Q: The target is a carrier domain-containing protein from Bacillales, possibly just one domain of it.

Its sequence is: MNKEKMIELVKVAINDVLNDEDKTITDSTKLFEDLDLDSTSIIELLMALEDNIPELSIDPEDLRAEHFESVNTLADYALNHMGEKVY

The starting minibinder, 67 residues long, is: QRRRRRRLLREIDEVAEDFVEEYLEYGDDEEAFREYEELFVEYMKERGFDERLIKMFWRIGVIIMSR

This is the structural model for those sequences.
């Protein structure tokens, strides 16, 4: 898993949550300011990421505001929380 | 399936909003943060919701409502 692939997966998850709204999504798109996502939509987004990325493990206590600034920062968060053990 | 999940998520979110609003009246008080989180978690666990999901709503609620 690399940054470019993760950004693609985040975009896919956002499109699933938005359900085909007329919005252009890039790596610099801001989740709150540009997409106006609410709490339920953010939770659905995170759940979609975990569903599509088995190695991703989100710990609620690790979530910070900066992780949701943009597609790019959410992708960085997800990359840093891929499972640390390889069996 | 999606519609049932969204209704479940909205139910948790409505309660989280109430608890987060009360916590935020104390500003950035770390003790209040922990106390209101614990109350919210126990309230929702008694109603059968998953603890991890409950904690996600708490953290996201605080992030969104603190902006």
């Amino acid at each position: 898993m690399n940054k470019e692939k993760m950004i693609e997966l985040v975009k896919v998850a956002i499109n699933d949550v938005l359900n085909d709204e007329d919005k252009t999504i890039t790596d610099s798109t801001k989740l709150f300011e540009d997409l106006d996502l609410d709490s339920t939509s953010i939770i659905e987004l995170l759940m979609a990421l975990e569903d599509n990325i088995p190695e991703l493990s989100i710990d609620p206590e690790d979530l910070r505001a900066e992780h949701f600034e943009s597609v790019n920062t959410l992708a960085d968060y997800a990359l840093n929380h891929m499972g640390e053990k390889v069996y | 399936q999606r519609r049932r999940r969204r209704r479940l998520l909205r139910e948790i979110d409505e309660v989280a909003e109430d608890f987060v609003e009360e916590y935020l009246e104390y500003g950035d008080d770390e003790e209040a943060f922990r106390e209101y989180e614990e109350l919210f978690v126990e309230y929702m666990k008694e109603r059968g919701f998953d603890e991890r999901l409950i904690k996600m709503f708490w953290r996201i609620g605080v992030i969104i409502m603190s902006r």

Where do they meet?

A: The binder's first and third helices lie on a mostly helical target surface, where hydrophobic I43, L46, M47, P60 and F68 sit among acidic E33, E44, E50 and E61. All structures and outcomes here come from computational prediction, not measurement.

Q: Each mutant builds on the best design so far and is compared with it. What about R10N, K55H and R67Q? Binder R10 grazes target D38 and T40, K55 rests on target P60, and R67 lies on target F32 while pairing with E33.

A: Predicted binding is about the same, so the starting design stays. N10 hydrogen-bonds to target T40, H55 keeps P60, and Q67 only brushes A65. The E33 salt bridge seems dispensable, unless gains elsewhere offset it.

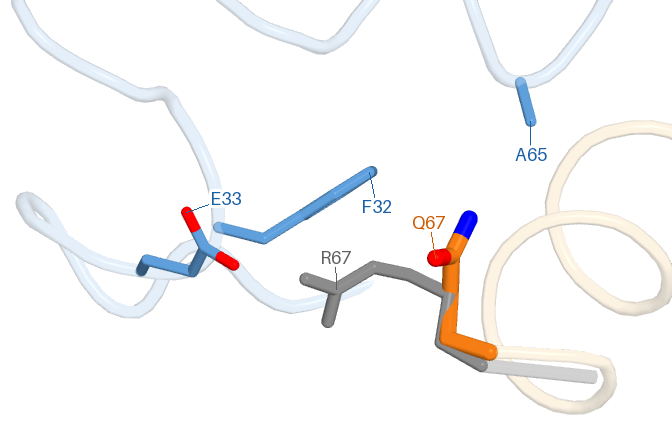
R67Q near target F32, E33 and A65, with the old side chain gray, the new one orange and target residues blue. The close-ups each come from a single predicted structure, whose polar contacts are dashed; a bond that most other predictions lack is treated as absent in the text.

Q: And R6K with R52K? Binder R6 forms a salt bridge with target E44; R52 forms one with target E50, hydrogen-bonds to the I58 backbone and touches P60.

A: Little change is predicted. Both lysines keep the salt bridges, and K52 holds the other contacts too, so either positive side chain appears adequate.

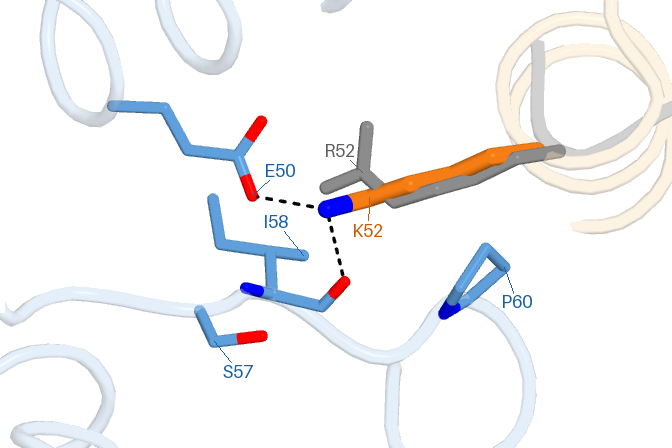
R52K beside target E50, I58 and P60.

Q: What of R5V, L53D and R67I? Binder R5 and L53 both skim target M47, and R67 meets target F32 and E33.

A: This mutant is predicted to bind much worse. V5 and D53 make no lasting contact, while I67 touches target F32 and A65. Placing aspartate near the target's hydrophobic patch may be costly, though it isn't tested alone.

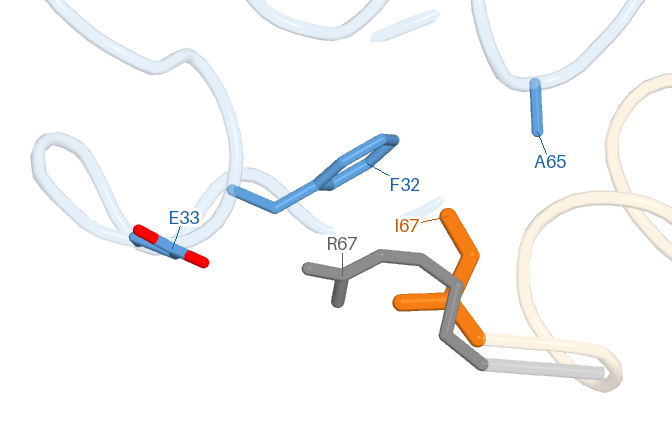
R67I beside target F32, E33 and A65.

Q: How about R6H, F57Y and I63V? Binder R6 pairs with target E44, F57 touches target I43, and I63 spans target L63, R64, A65 and F68.

A: It is predicted to bind worse. Y57 adds a hydrogen bond to target T40, but H6 loses E44 and the shorter V63 loses L63 and F68. Those losses plausibly outweigh the gain.

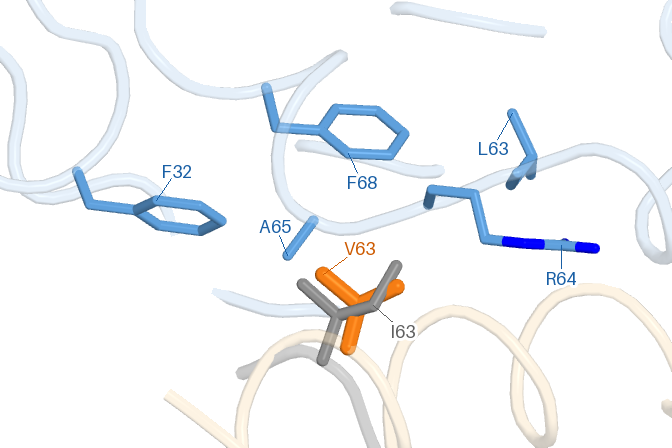
I63V near target L63, R64, A65 and F68.

Q: And R5M, R52K and F57M? Binder R5 skims target E44, M47 and D51, R52 pairs with target E50, and F57 rests on target I43.

A: This one is predicted to bind better and becomes the best design so far. M5 settles against target M47, K52 keeps E50, and M57 keeps I43. Since R52K changed little earlier, the flexible, hydrophobic methionines are the likelier contributors.

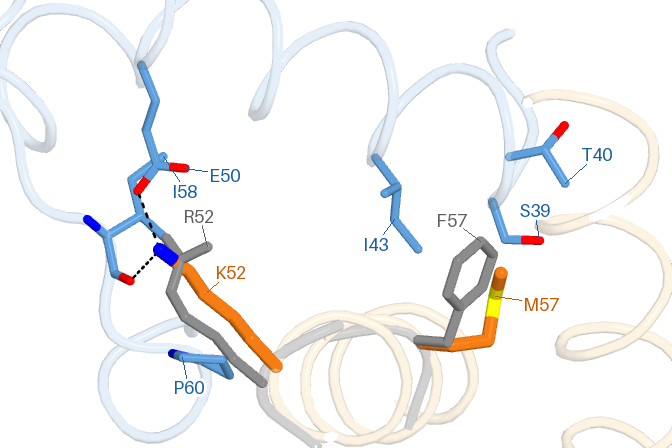
R52K and F57M with target I43, E50, I58 and P60.

Q: What happens with R2N and K52Y? Binder R2 hydrogen-bonds to the backbone of target D16, and K52 engages target E50, I58 and P60.

A: The prediction is about level, and neither is kept. N2 merely brushes target E44. Y52 retains all three partners, hydrogen-bonding to E50, which suggests a donor can replace the charge.

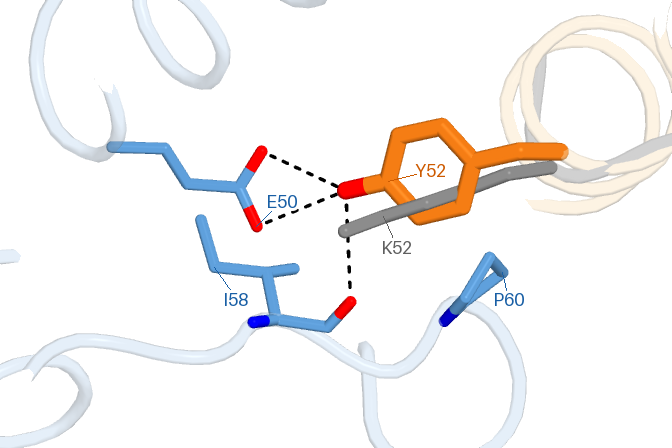
K52Y beside target E50, I58 and P60.

Q: And R2W with L9S? Binder R2 reaches the target's D16 backbone, and L9 covers target T40 and I43.

A: The pair is predicted to bind much worse. W2 lands on target M47, which binder M5 loses, and S9 has no stable contact. Serine is probably too small and polar to replace leucine.

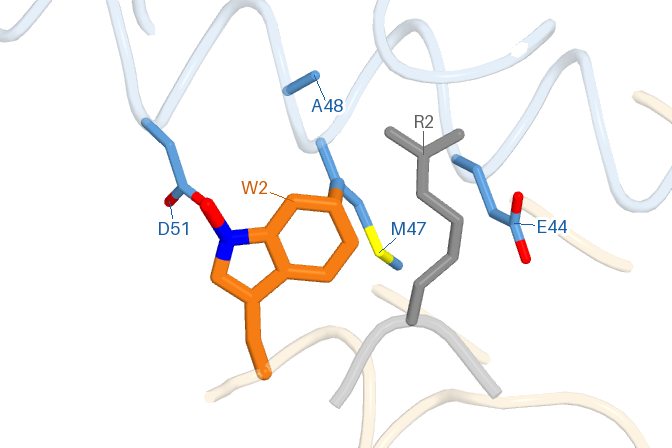
R2W near target E44, M47 and D51, with the old binder laid onto the new pose.

Q: What about K55R, M56E and R59Y? Binder K55 touches target P60 and pairs with E61, M56 covers target I43, L46 and P60, and R59 contacts target E61 and L63, close to the like-charged R64.

A: Predicted binding holds roughly steady, with nothing carried forward. R55 and E56 keep only P60, and E56 nears the negative target E50. Y59 lies across target P60, E61 and L63 without repelling R64, perhaps compensating.

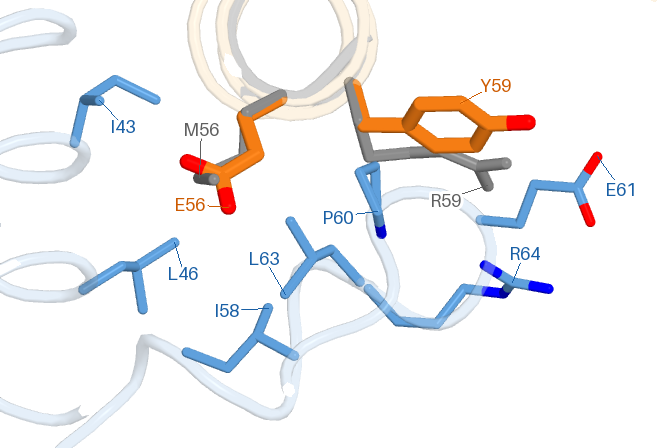
M56E and R59Y with target I43, L46, P60, E61 and L63.

Q: How do L9Q and D13S fare? Binder L9 covers target T40 and I43, while D13 grazes target S39 and T40.

A: Together they are predicted to bind much worse. S13 hydrogen-bonds to target S39, but Q9 keeps only T40. Losing hydrophobic cover over I43 may be the cost.

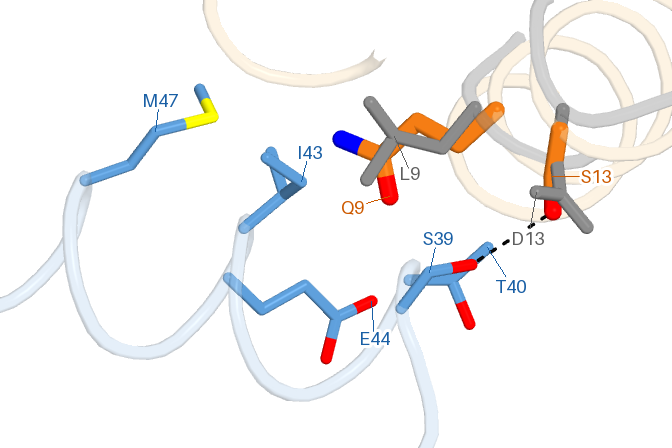
L9Q and D13S near target S39, T40 and I43.

Q: And R6K, L9S and R59E? Binder R6 pairs with target E44, L9 covers target T40 and I43, and R59 hydrogen-bonds to the target's E61 backbone.

A: This mutant is predicted to bind far worse. K6 and S9 make only glancing contacts, and E59 touches target P60 and E61 without the hydrogen bond. L9S is again a suspect.

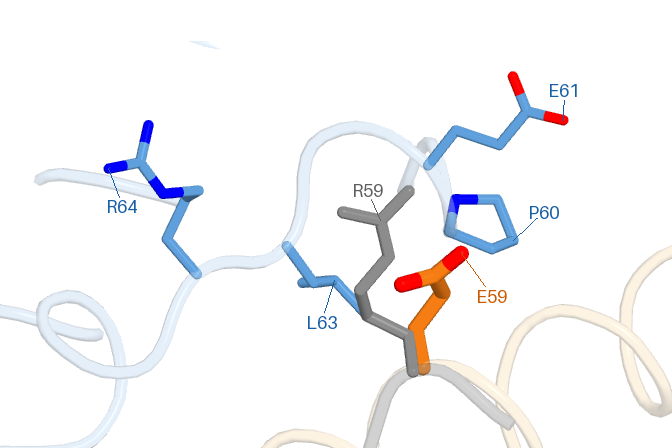
R59E beside target P60, E61, L63 and R64.

Q: What of D13L and R67K? Binder D13 grazes target S39 and T40, and R67 lies on target F32.

A: It is predicted to bind much worse. L13 touches target S39, K67 keeps F32, and binder I64 loses target D38. Leucine may suit this polar spot poorly, but the contacts hardly explain so large a drop.

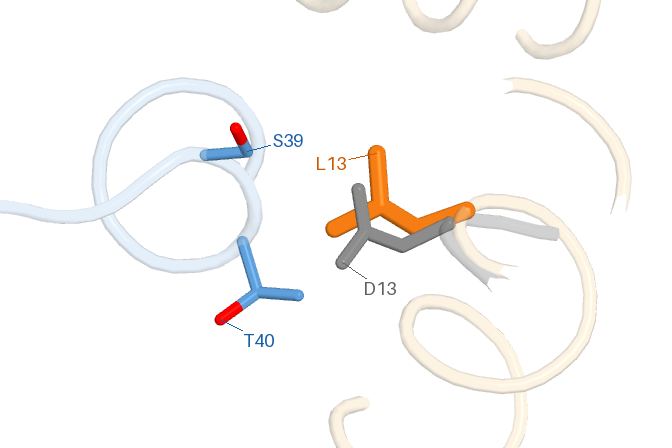
D13L beside target S39 and T40.

Q: And M56I with I63F? Binder M56 covers target I43, L46 and P60; I63 meets target F32, R64, A65 and F68.

A: The two are predicted to bind far worse. I56 trades target L46 for L63, F63 trades F32 for L63, and binder R59 loses its backbone hydrogen bond. Contacts remain plentiful, so the branched or bulkier shapes may fit badly.

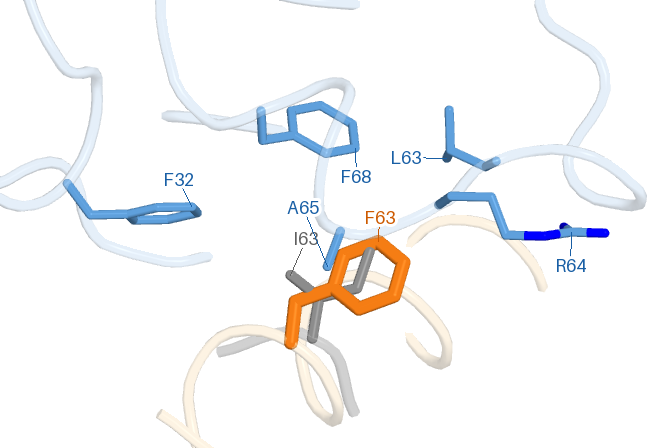
I63F among target F32, L63, R64, A65 and F68.

Q: How about M5W, L9T and D13H? Binder M5 touches target M47, L9 covers target T40 and I43, and D13 skims target S39 and T40.

A: This combination is predicted to bind much worse. W5 keeps target M47 and H13 hydrogen-bonds to S39, but T9 misses I43. Every polar replacement of binder L9 loses that contact, a likely shared cause.

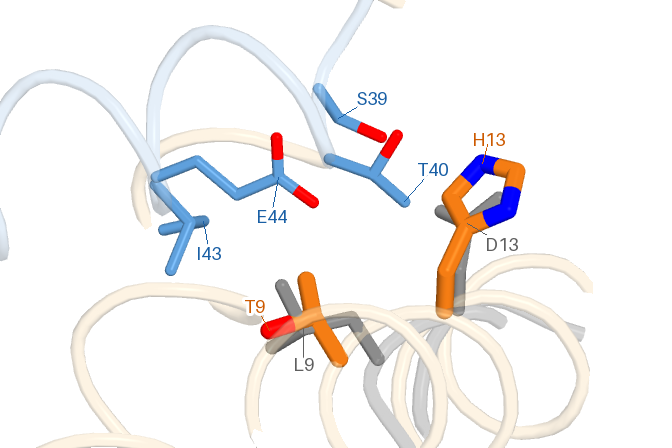
L9T and D13H near target S39, T40 and I43.

Q: And R6M, L53I and M57R? Binder R6 pairs with target E44, L53 skims target I43 and M47, and M57 rests on I43.

A: It is predicted to bind worse. M6 spreads over target T40, E44 and M47, I53 touches M47, and R57 meets S39 and I43. Despite new salt bridges elsewhere, losing the one to E44 and putting charge against I43 may hurt.

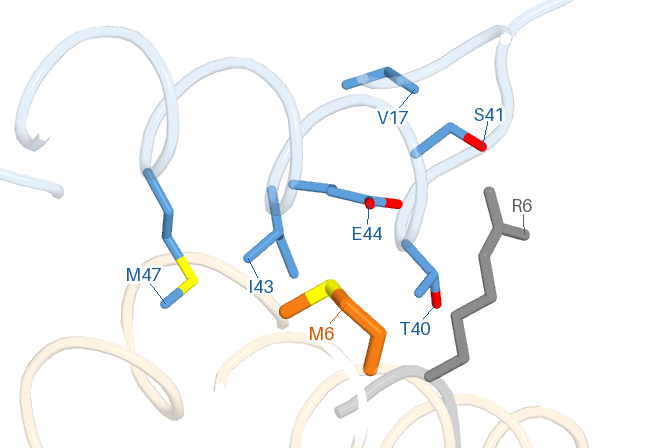
R6M beside target T40, E44 and M47.

Q: What about F19L and D50E? Neither binder residue has a lasting target contact.

A: The mutant is predicted to bind worse. The replacements also stay clear of the target, while binder M56 loses target L46 and other contacts form. The effect is presumably indirect.

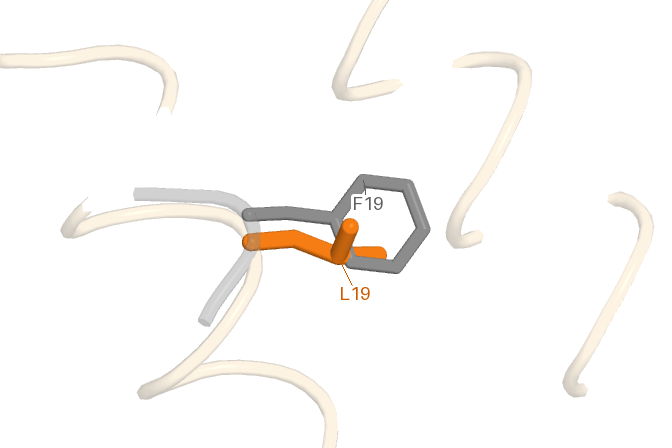
F19L, with no target residue near enough to draw.

Q: And I12L with G61V? Neither of these binder residues has a lasting target contact.

A: This pair is predicted to bind better, making it the best design so far. L12 remains off the target and V61 just brushes target S39, while binder L9 gains target E44 and binder I60 regains target I43. The binder's helices may sit together more favorably, though the contacts don't establish why.

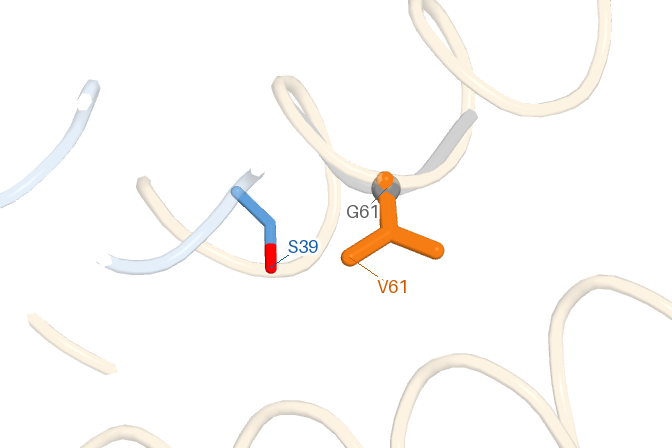
G61V near target S39.

Q: What of K55R, R59K and I60V? Binder K55 and R59 both engage target E61, and I60 sits among target S39, I42, I43 and F68.

A: It is predicted to bind worse. R55 keeps only target P60, K59 touches only target L63, and V60 falls short of F68. Losing both holds on E61 and some hydrophobic contact probably contributes.

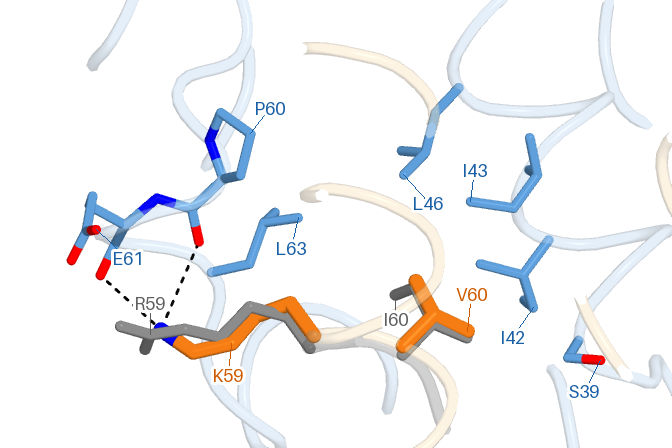
I60V and R59K with target S39, I42, I43, E61 and L63.

Q: Which design is best overall?

A: The one carrying R5M, I12L, R52K, F57M and G61V. It is predicted to bind better than the start, with a confidently modelled interface.

Its sequence is: QRRRMRRLLRELDEVAEDFVEEYLEYGDDEEAFREYEELFVEYMKERGFDEKLIKMMWRIVVIIMSR

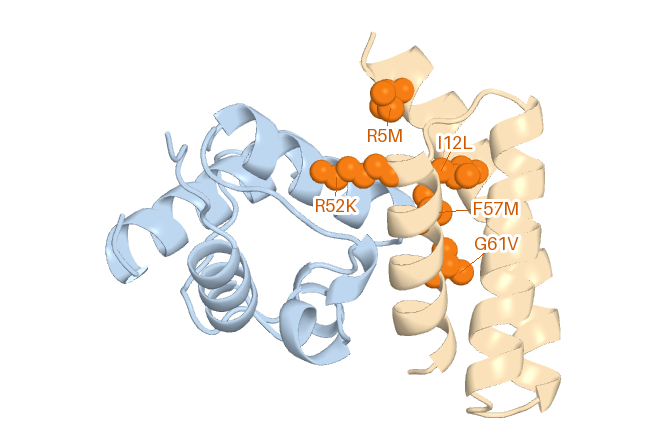
The whole final complex, target pale blue and binder pale orange, with side chains changed from the start as orange spheres.

Q: So what does this target want from a binder?

A: The predictions favor a hydrophobic center: binder L9, M56, M57 and I60 around target I43, M5 on target M47, and I63 and I64 toward target F68 and F32. Around it, they favor a positive residue at binder 6 for target E44, a positive residue or hydrogen-bond donor at 52 for target E50, and K55 and R59 facing target E61. L12 and V61 are favored together despite making little contact.

They disfavor polar residues at binder 9, replacing D13, resizing I63, shortening I60, and charge at 53 or 57. All these mutations come in combinations, so individual blame remains an inference.